Client: The target is a type II toxin-antitoxin system PemK/MazF family toxin from Erysipelotrichaceae.

Target sequence: MISRGDIYYADLGTRYLCEQGGVRPVVILQNNKGNAFGPTTIIAPITSQSKDKRLLPTHMSIHYRHLHQNSMILFEQIRTIDKSRLSDYICHMRKEDIKQMDLIIGVSLGLKGSKSYEL

Starting antibody Fv: VH: QVQLVQSGAEVKKPGASVKVSCKASGFTSTINPTHWVRQAPGQRLEWMGWIILIGGITIYDAKFQGRVTITRDTSASTAYMELSSLRSEDTAVYYCARPISVGISMSVWGQGTLVTVSS VL: DIVMTQSPDSLAVSLGERATINCKSSQSLLYDGNTVIRLAWYQQKPGQPPKLLIYWASTRFSGVPDRFSGSGSGTDFTLTISSLQAEDVAVYYCKQSHDGTTFGGGTKVEIK

A model of the two together, with the target as the first chain:
Amino acid sequence: MISRGDIYYADLGTRYLCEQGGVRPVVILQNNKGNAFGPTTIIAPITSQSKDKRLLPTHMSIHYRHLHQNSMILFEQIRTIDKSRLSDYICHMRKEDIKQMDLIIGVSLGLKGSKSYEL
Amino acid sequence: QVQLVQSGAEVKKPGASVKVSCKASGFTSTINPTHWVRQAPGQRLEWMGWIILIGGITIYDAKFQGRVTITRDTSASTAYMELSSLRSEDTAVYYCARPISVGISMSVWGQGTLVTVSS
Amino acid sequence: DIVMTQSPDSLAVSLGERATINCKSSQSLLYDGNTVIRLAWYQQKPGQPPKLLIYWASTRFSGVPDRFSGSGSGTDFTLTISSLQAEDVAVYYCKQSHDGTTFGGGTKVEIK
């Protein structure tokens, strides 16, 4: 069963413009009650990018075994996918990274008390 | 119904390379990874790496990094494992394995390919 | 790497009796809030590939008889065969896929 904070490879299909596509790692964001029930889950895509790229407040750099060392989660591209798009498990995010993830999700979705670095 | 069929046994000299094939049939999805695992006589199983056929994404165990190359031919539903700079301790049965569904890794196995490295 | 240590190396059990195989990981296979423990059990007979019995520590794979059960959490895991049958003579391996993939050394089960 999939769990919140897991990283999987997923087939996101053909890229549309700026939206992430193709076979790539994703992080599971949906709560585990939702993950246990129904055919879908909620994810954010992970990309490997040059360190010369401009970062957004919704980007999170991560370092995990078996991921590209320049891996970054794109929390501005949260989406629902069918579970059939998931391949196998890669790893599970550390507790500290999940705390940071929660803050950045709040920024991305404009939740009360969220802060941005665009000050 | 689902099956993995591997190429036949090989005898090699030290310093040579070997390439083992694994043809999949009956599977409904290509997103699931094909794993490669070996077993020396009387020894435990050793995971070598995996490939996701549709994306060509590979992950290798550190022990084999630099000597193993896993490739695929998606149109033939076939994965390949090549091991170079062979030594006598590389004598083993080499298996491919795939999940039958997401999260059930290595639930379907090939018949195994004996590779003998003798000097 | 997470080292998987099985005990005993071999086990002789009378037909119909319980066989218990232990597996210990060098690191916990848990994260906070993790509901899935990536620990599996395989059966292997001579000249055959391994066969999946249990995944997620305690979930029986399709077609596996109910006499096989898995239990445990954290670092300590057990495979139990509640009533050993003649066809259960094999080597049993645990495997973790929590971080990388590693197998235990195996436990050979024989009929006493």

Consultant: All structures and binding effects here are computed predictions, not measurements.

Client: Numbering each chain sequentially, I'll mark binder residues HC or LC and leave target residues unmarked. HC Val102 grazes Tyr8, Leu86 and Ser87, and LC Gly33 grazes Asn32. Is my colleague right that HC V102G with LC G33L binds more poorly than the starting design?

Consultant: Yes, predicted binding is far weaker. Neither new residue holds a contact, and LC bonds to Lys95, Ser3 and Tyr89 disappear. Glycine may leave the HC loop too flexible, though either mutation could be responsible.

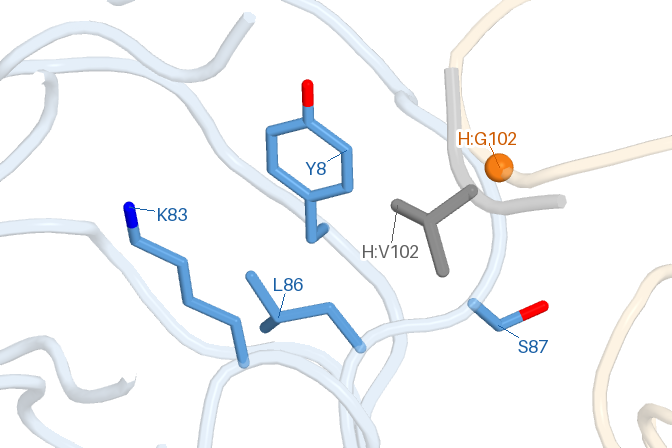
HC V102G beside Tyr8, Leu86 and Ser87, with old side chains gray, new ones orange and target residues blue. The close-ups each come from a single predicted structure, whose polar contacts are dashed; the text counts only contacts that most of the models share.

Client: LC Tyr31 packs against His92, and LC Asp99 forms a salt bridge with Arg65. Say whether LC Y31D with D99G raises binding.

Consultant: It doesn't; it lowers predicted binding. LC Asp31 only brushes His92, and glycine cannot pair with Arg65. Both losses plausibly matter.

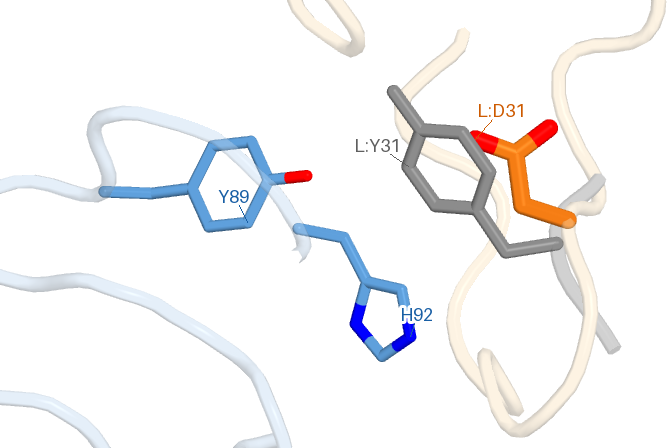
LC Y31D near Tyr89 and His92.

Client: HC Ile31 lies against Asp11, Val23 and Ser87, HC Ile52 against Tyr9 and Val23, and LC Val36 against Met1. Rate HC I31E and I52P with LC V36I.

Consultant: Very harmful, most likely: no reliable complex is predicted. Glutamate may repel Asp11, and proline may distort its loop.

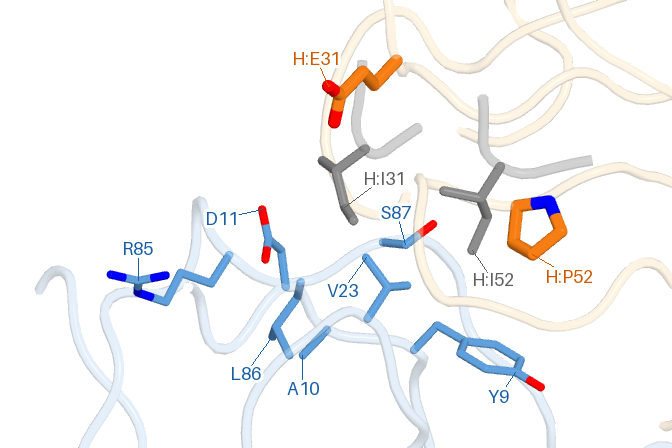
HC I31E and I52P laid onto the earlier pose, near Tyr9, Asp11, Val23 and Ser87.

Client: HC Asn32 skims Ser87, HC Gly55 skims Val23, and LC Asp99 pairs with Arg65. Tell me whether HC N32Y and G55R with LC D99Y gains or loses affinity.

Consultant: It loses a great deal of predicted affinity, and its placement is uncertain. Crowding by the larger side chains and removal of the acid facing Arg65 are both possible causes.

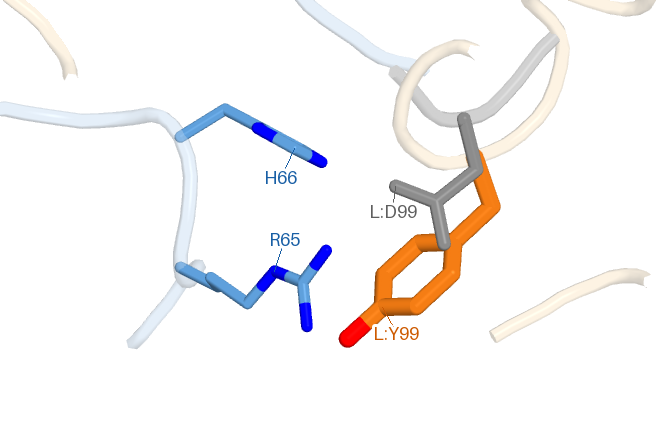
LC D99Y near Arg65 and His66.

Client: HC Ile31, besides packing, hydrogen-bonds to Ser87 through its backbone, as LC His98 does to Tyr89. My colleague thinks HC I31E with LC H98F binds worse than the incumbent. Is that so?

Consultant: Yes, far worse by prediction, with no trustworthy pose. Glutamate near Asp11 is again a suspect, but it hasn't been tried alone.

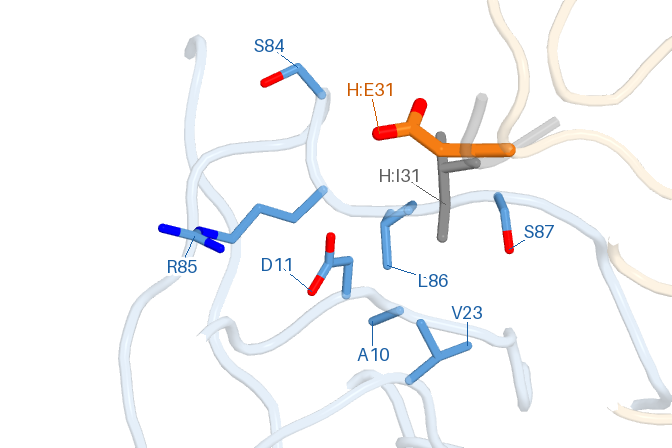
HC I31E near Asp11, Val23 and Ser87.

Client: HC Asn32 skims Ser87, LC Asp32 forms a salt bridge with Lys95, and LC His98 bonds to Tyr89. Does HC N32L with LC D32Y and H98Y raise binding?

Consultant: It does in the predictions, and this mutant becomes the incumbent. HC Leu32 packs against Ser87. LC Tyr32 rests on Lys95 and Ile98 and makes a backbone hydrogen bond to His92, while LC Tyr98 keeps the Tyr89 bond and leans on His92. The added packing apparently outweighs the lost salt bridge.

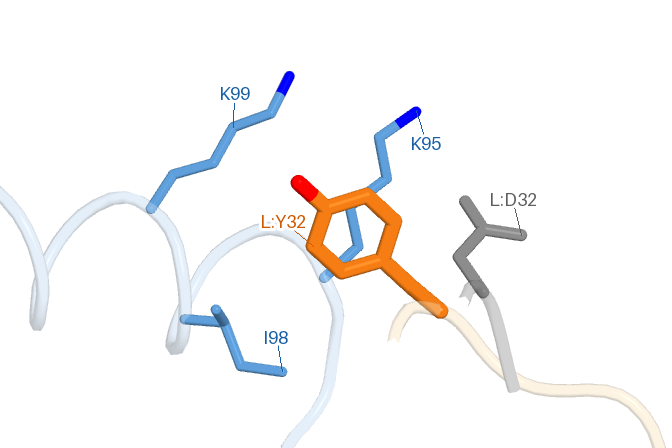
LC D32Y beside Lys95, Ile98 and Lys99.

Client: HC Ile31 now contacts Asp11 and Ser87, HC Val102 contacts Leu86, and HC Met106 has no lasting contact. How do you rate HC I31L, V102I and M106L?

Consultant: Beneficial, most likely, so all three carry forward. HC Leu31 adds Arg85, and HC Ile102 spans Tyr8, Leu86 and Ser87. HC Leu106 stays off the target, and HC Leu32 loosens from Ser87. Better filling by the nonpolar side chains at HC 31 and 102 may explain the gain.

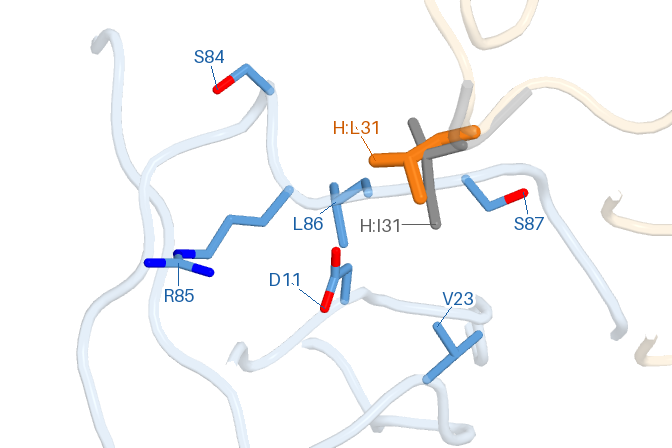
HC I31L near Asp11, Arg85 and Ser87.

Client: HC Leu32 grazes Ser87, HC Gly103 grazes Asp88, and LC Tyr31 packs against His92. Does HC L32I and G103A with LC Y31F gain or lose affinity?

Consultant: Its predicted affinity falls sharply. HC Ile32 loses touch, HC Ala103 just reaches Met1, and LC Phe31 eases off His92. These small contact changes hardly explain such a drop.

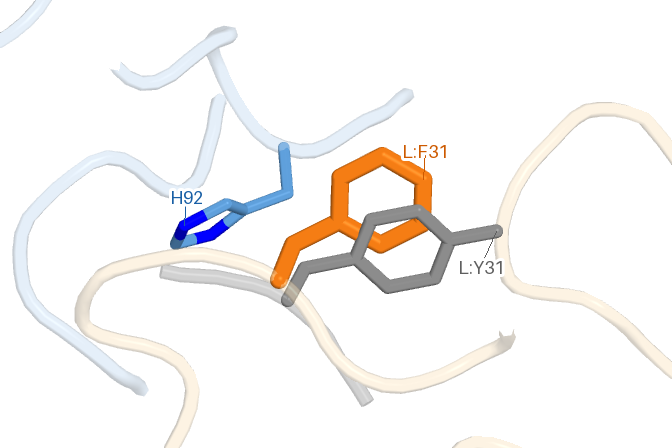
LC Y31F beside His92.

Client: HC Pro33 sits against Asp88 and HC Ile52 against Tyr9, while LC Asn34 brushes Ser3 and His92. My colleague expects weaker binding from HC P33S and I52L with LC N34Q. Do you agree?

Consultant: Yes, it is predicted to be weaker. HC Ser33 hydrogen-bonds to Asp88, HC Leu52 adds Ser87, and LC Gln34 bonds to Asp6 and Tyr89. But HC Leu31 leaves Asp11 and HC Ile102 leaves Tyr8. New hydrogen bonds, which must displace water, may not repay that packing.

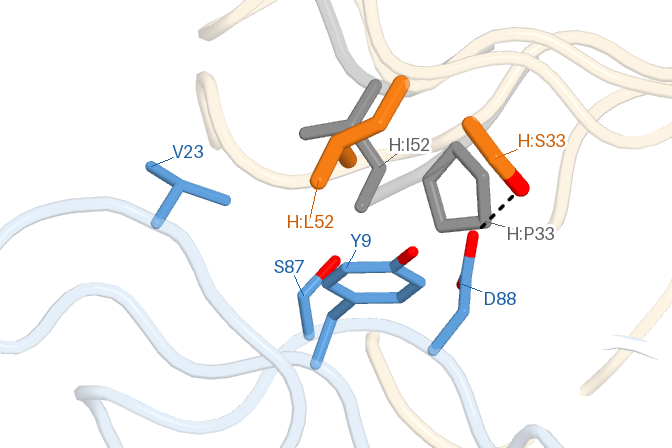
HC I52L and P33S near Tyr9, Val23, Ser87 and Asp88.

Client: HC Gly103 has only slight contact with Asp88, and LC Ser97 with Tyr89. Say whether HC G103N with LC S97R raises binding.

Consultant: It doesn't; predicted binding is about flat, so the incumbent stays. HC Asn103 hydrogen-bonds to Tyr8 and the Met1 backbone, and LC Arg97 forms a salt bridge with Asp88. The cost of burying polar groups may cancel the benefit.

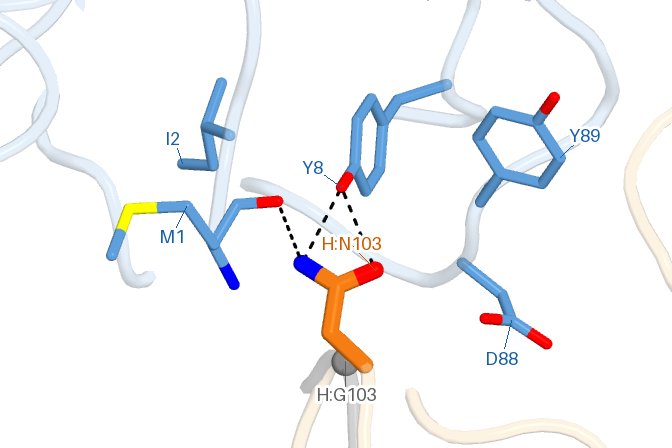
HC G103N near Met1, Tyr8 and Asp88.

Client: HC Gly103 still skims Asp88, and the backbone of LC Tyr98 bonds to Tyr89. Rate HC G103K with LC Y98H.

Consultant: Very harmful, most likely. LC His98 still engages Tyr89 and His92, but HC Lys103 merely brushes Met1, and HC Ile102 loses Tyr8. Lysine may disturb that loop without finding a partner, though the LC reversion could contribute.

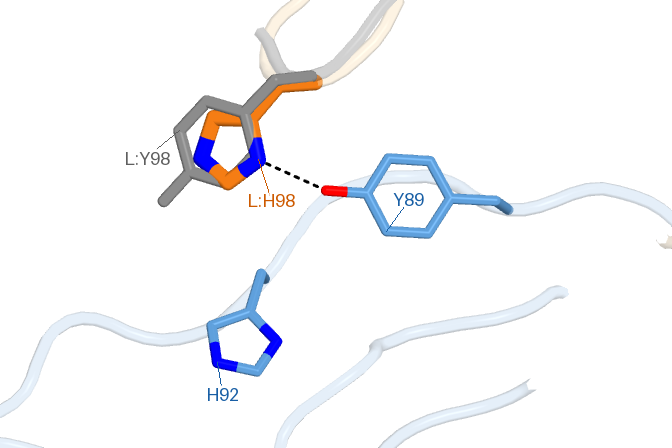
LC Y98H beside Tyr89 and His92.

Client: HC Ile54 hardly reaches Val23, and HC Gly55 holds no contact. Tell me whether HC I54K with G55A gains or loses affinity.

Consultant: It gains predicted affinity and becomes the incumbent. HC Lys54 forms a salt bridge with Asp11, and HC Ala55 packs against Val23. HC Leu31 also picks up Leu86, and HC Leu32 regains Ser87. A positive charge by the acid and a methyl by the valine both seem apt, though their shares can't be separated.

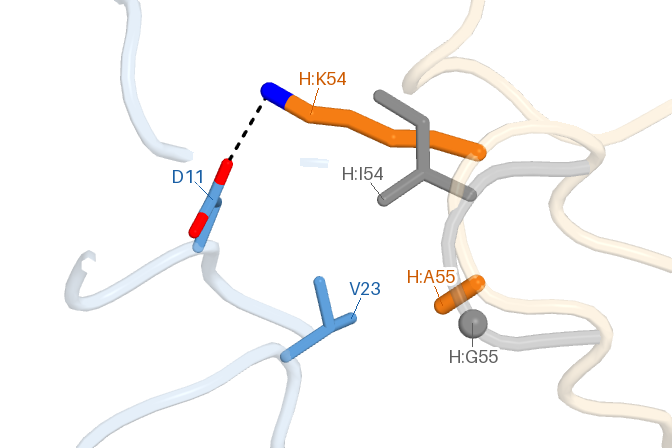
HC I54K and G55A beside Asp11 and Val23.

Client: HC Pro33 meets Asp88, HC Ile57 covers Tyr9 and Val23, and LC Tyr31 now only grazes His92. Is HC P33A and I57V with LC Y31S a poorer binder, as my colleague believes?

Consultant: No, predicted binding is comparable, and the incumbent stands. HC Val57 gives up Val23, but HC Ala33 adds a backbone hydrogen bond to Asp88, and LC Ser31 bonds to His92. The changes may offset each other.

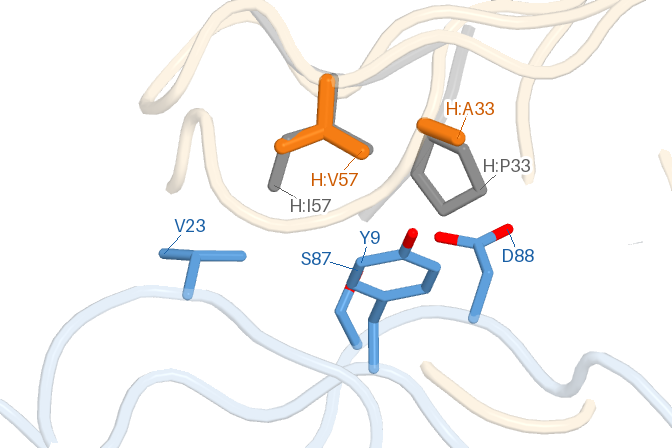
HC P33A and I57V near Tyr9, Val23 and Asp88.

Client: HC Gly103 lightly touches Asp88, and HC Ile104 has no stable contact. Does HC G103D with I104V raise binding?

Consultant: No, computed binding is about level, so neither is kept. HC Asp103 hydrogen-bonds to Met1, Tyr8 and Asp88, but repulsion from Asp88 may offset that. HC Val104 stays clear of the target.

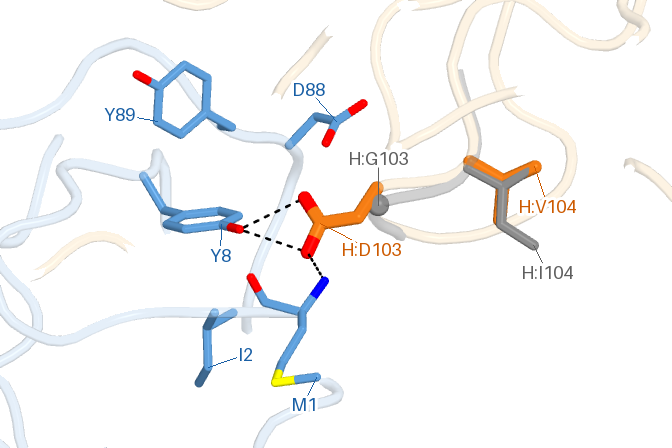
HC G103D and I104V near Met1, Tyr8 and Asp88.

Client: LC Tyr32 rests on Lys95 and Ile98, and LC Asp99 pairs with Arg65. Rate LC Y32W with D99Y.

Consultant: Strongly harmful, most likely. LC Trp32 keeps the tyrosine's contacts, whereas LC Tyr99 only packs against Arg65. The lost salt bridge is the likelier cause.

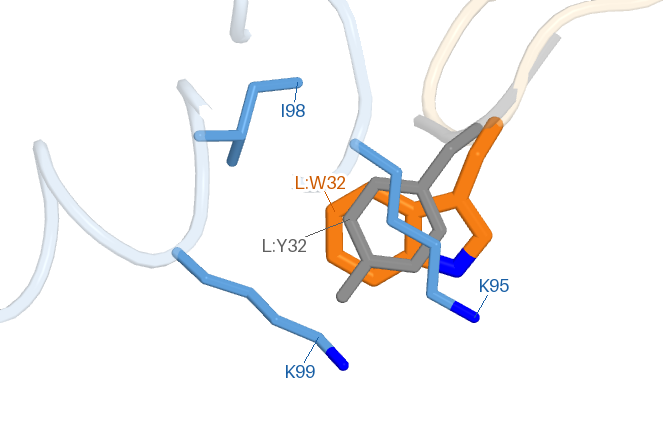
LC Y32W beside Lys95, Ile98 and Lys99.

Client: HC Ile59 packs against His66, and HC Ile102 against Tyr8, Leu86 and Ser87. Does HC I59P with I102L gain or lose affinity?

Consultant: It loses heavily in the predictions. HC Pro59 lets go of His66, and HC Leu102 misses Ser87. New LC hydrogen bonds to His66 apparently don't compensate, and proline may also strain the backbone.

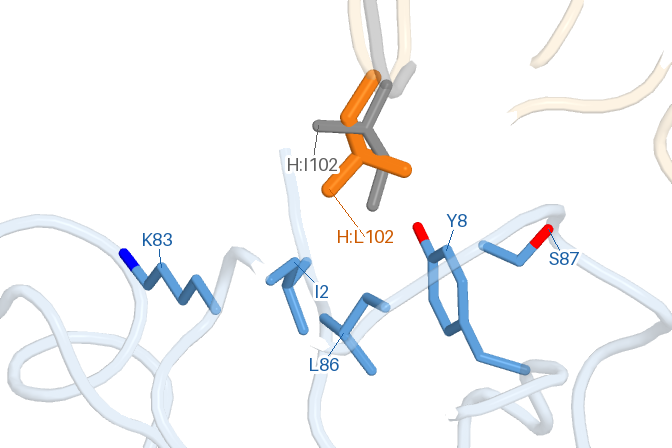
HC I102L near Tyr8, Leu86 and Ser87.

Client: HC Leu31 contacts Asp11, Arg85, Leu86 and Ser87, the LC Gly33 backbone bonds to Asn32, and LC Asp99 pairs with Arg65. My colleague suspects HC L31R with LC G33F and D99R binds more poorly. Your opinion?

Consultant: Your colleague is right by a wide predicted margin, and no convincing complex emerges. The arginines could be repelled by Arg85 and Arg65, and phenylalanine may not fit where glycine sits.

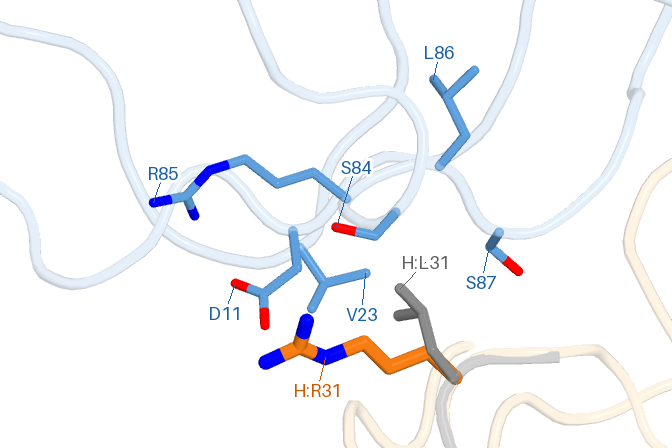
HC L31R laid onto the earlier pose, near Asp11, Arg85 and Ser87.

Client: Which design comes out best?

Consultant: The one carrying HC I31L, N32L, I54K, G55A, V102I and M106L with LC D32Y and H98Y. Its modelled interface is confident, and it is predicted to bind far better than the start.

Its sequence: VH: QVQLVQSGAEVKKPGASVKVSCKASGFTSTLLPTHWVRQAPGQRLEWMGWIILKAGITIYDAKFQGRVTITRDTSASTAYMELSSLRSEDTAVYYCARPISIGISLSVWGQGTLVTVSS VL: DIVMTQSPDSLAVSLGERATINCKSSQSLLYYGNTVIRLAWYQQKPGQPPKLLIYWASTRFSGVPDRFSGSGSGTDFTLTISSLQAEDVAVYYCKQSYDGTTFGGGTKVEIK

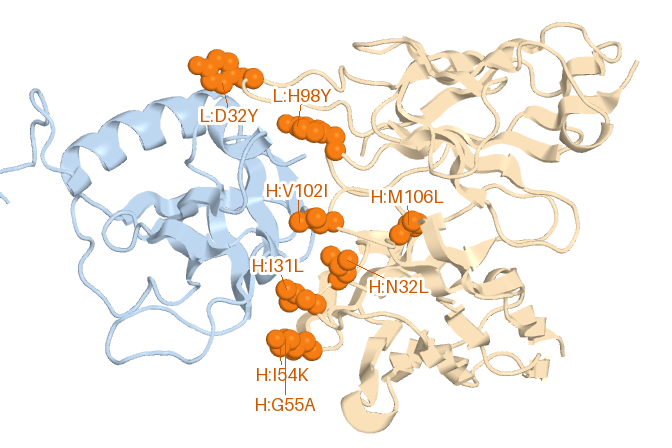
The final complex, with the target pale blue, the binder pale orange and side chains that differ from the start as orange spheres.

Client: What does this target want from a binder?

Consultant: The predictions favor nonpolar packing supported by well-placed charges. On the HC, that means leucines at 31 and 32 against the stretch from Arg85 to Ser87, and isoleucine at 102 against Tyr8, Leu86 and Ser87. Trp50, Ile52, Ala55 and Ile57 of the HC cover the target's Tyr9 and Val23, while HC Ile59 meets His66. On the LC, they favor tyrosine at 32 against Lys95 and Ile98, and at 98 by Tyr89 and His92. The charge pairs are HC Lys54 with Asp11, LC Arg38 with Asp6, and LC Asp1 and Asp99 with Arg65.

They disfavor a charge at HC 31, replacing LC Asp99, bulk at LC 33, and proline at HC 52 or 59. Extra hydrogen bonds from HC 103 bring no clear predicted gain. Since every mutant combines mutations, each of these preferences remains an inference.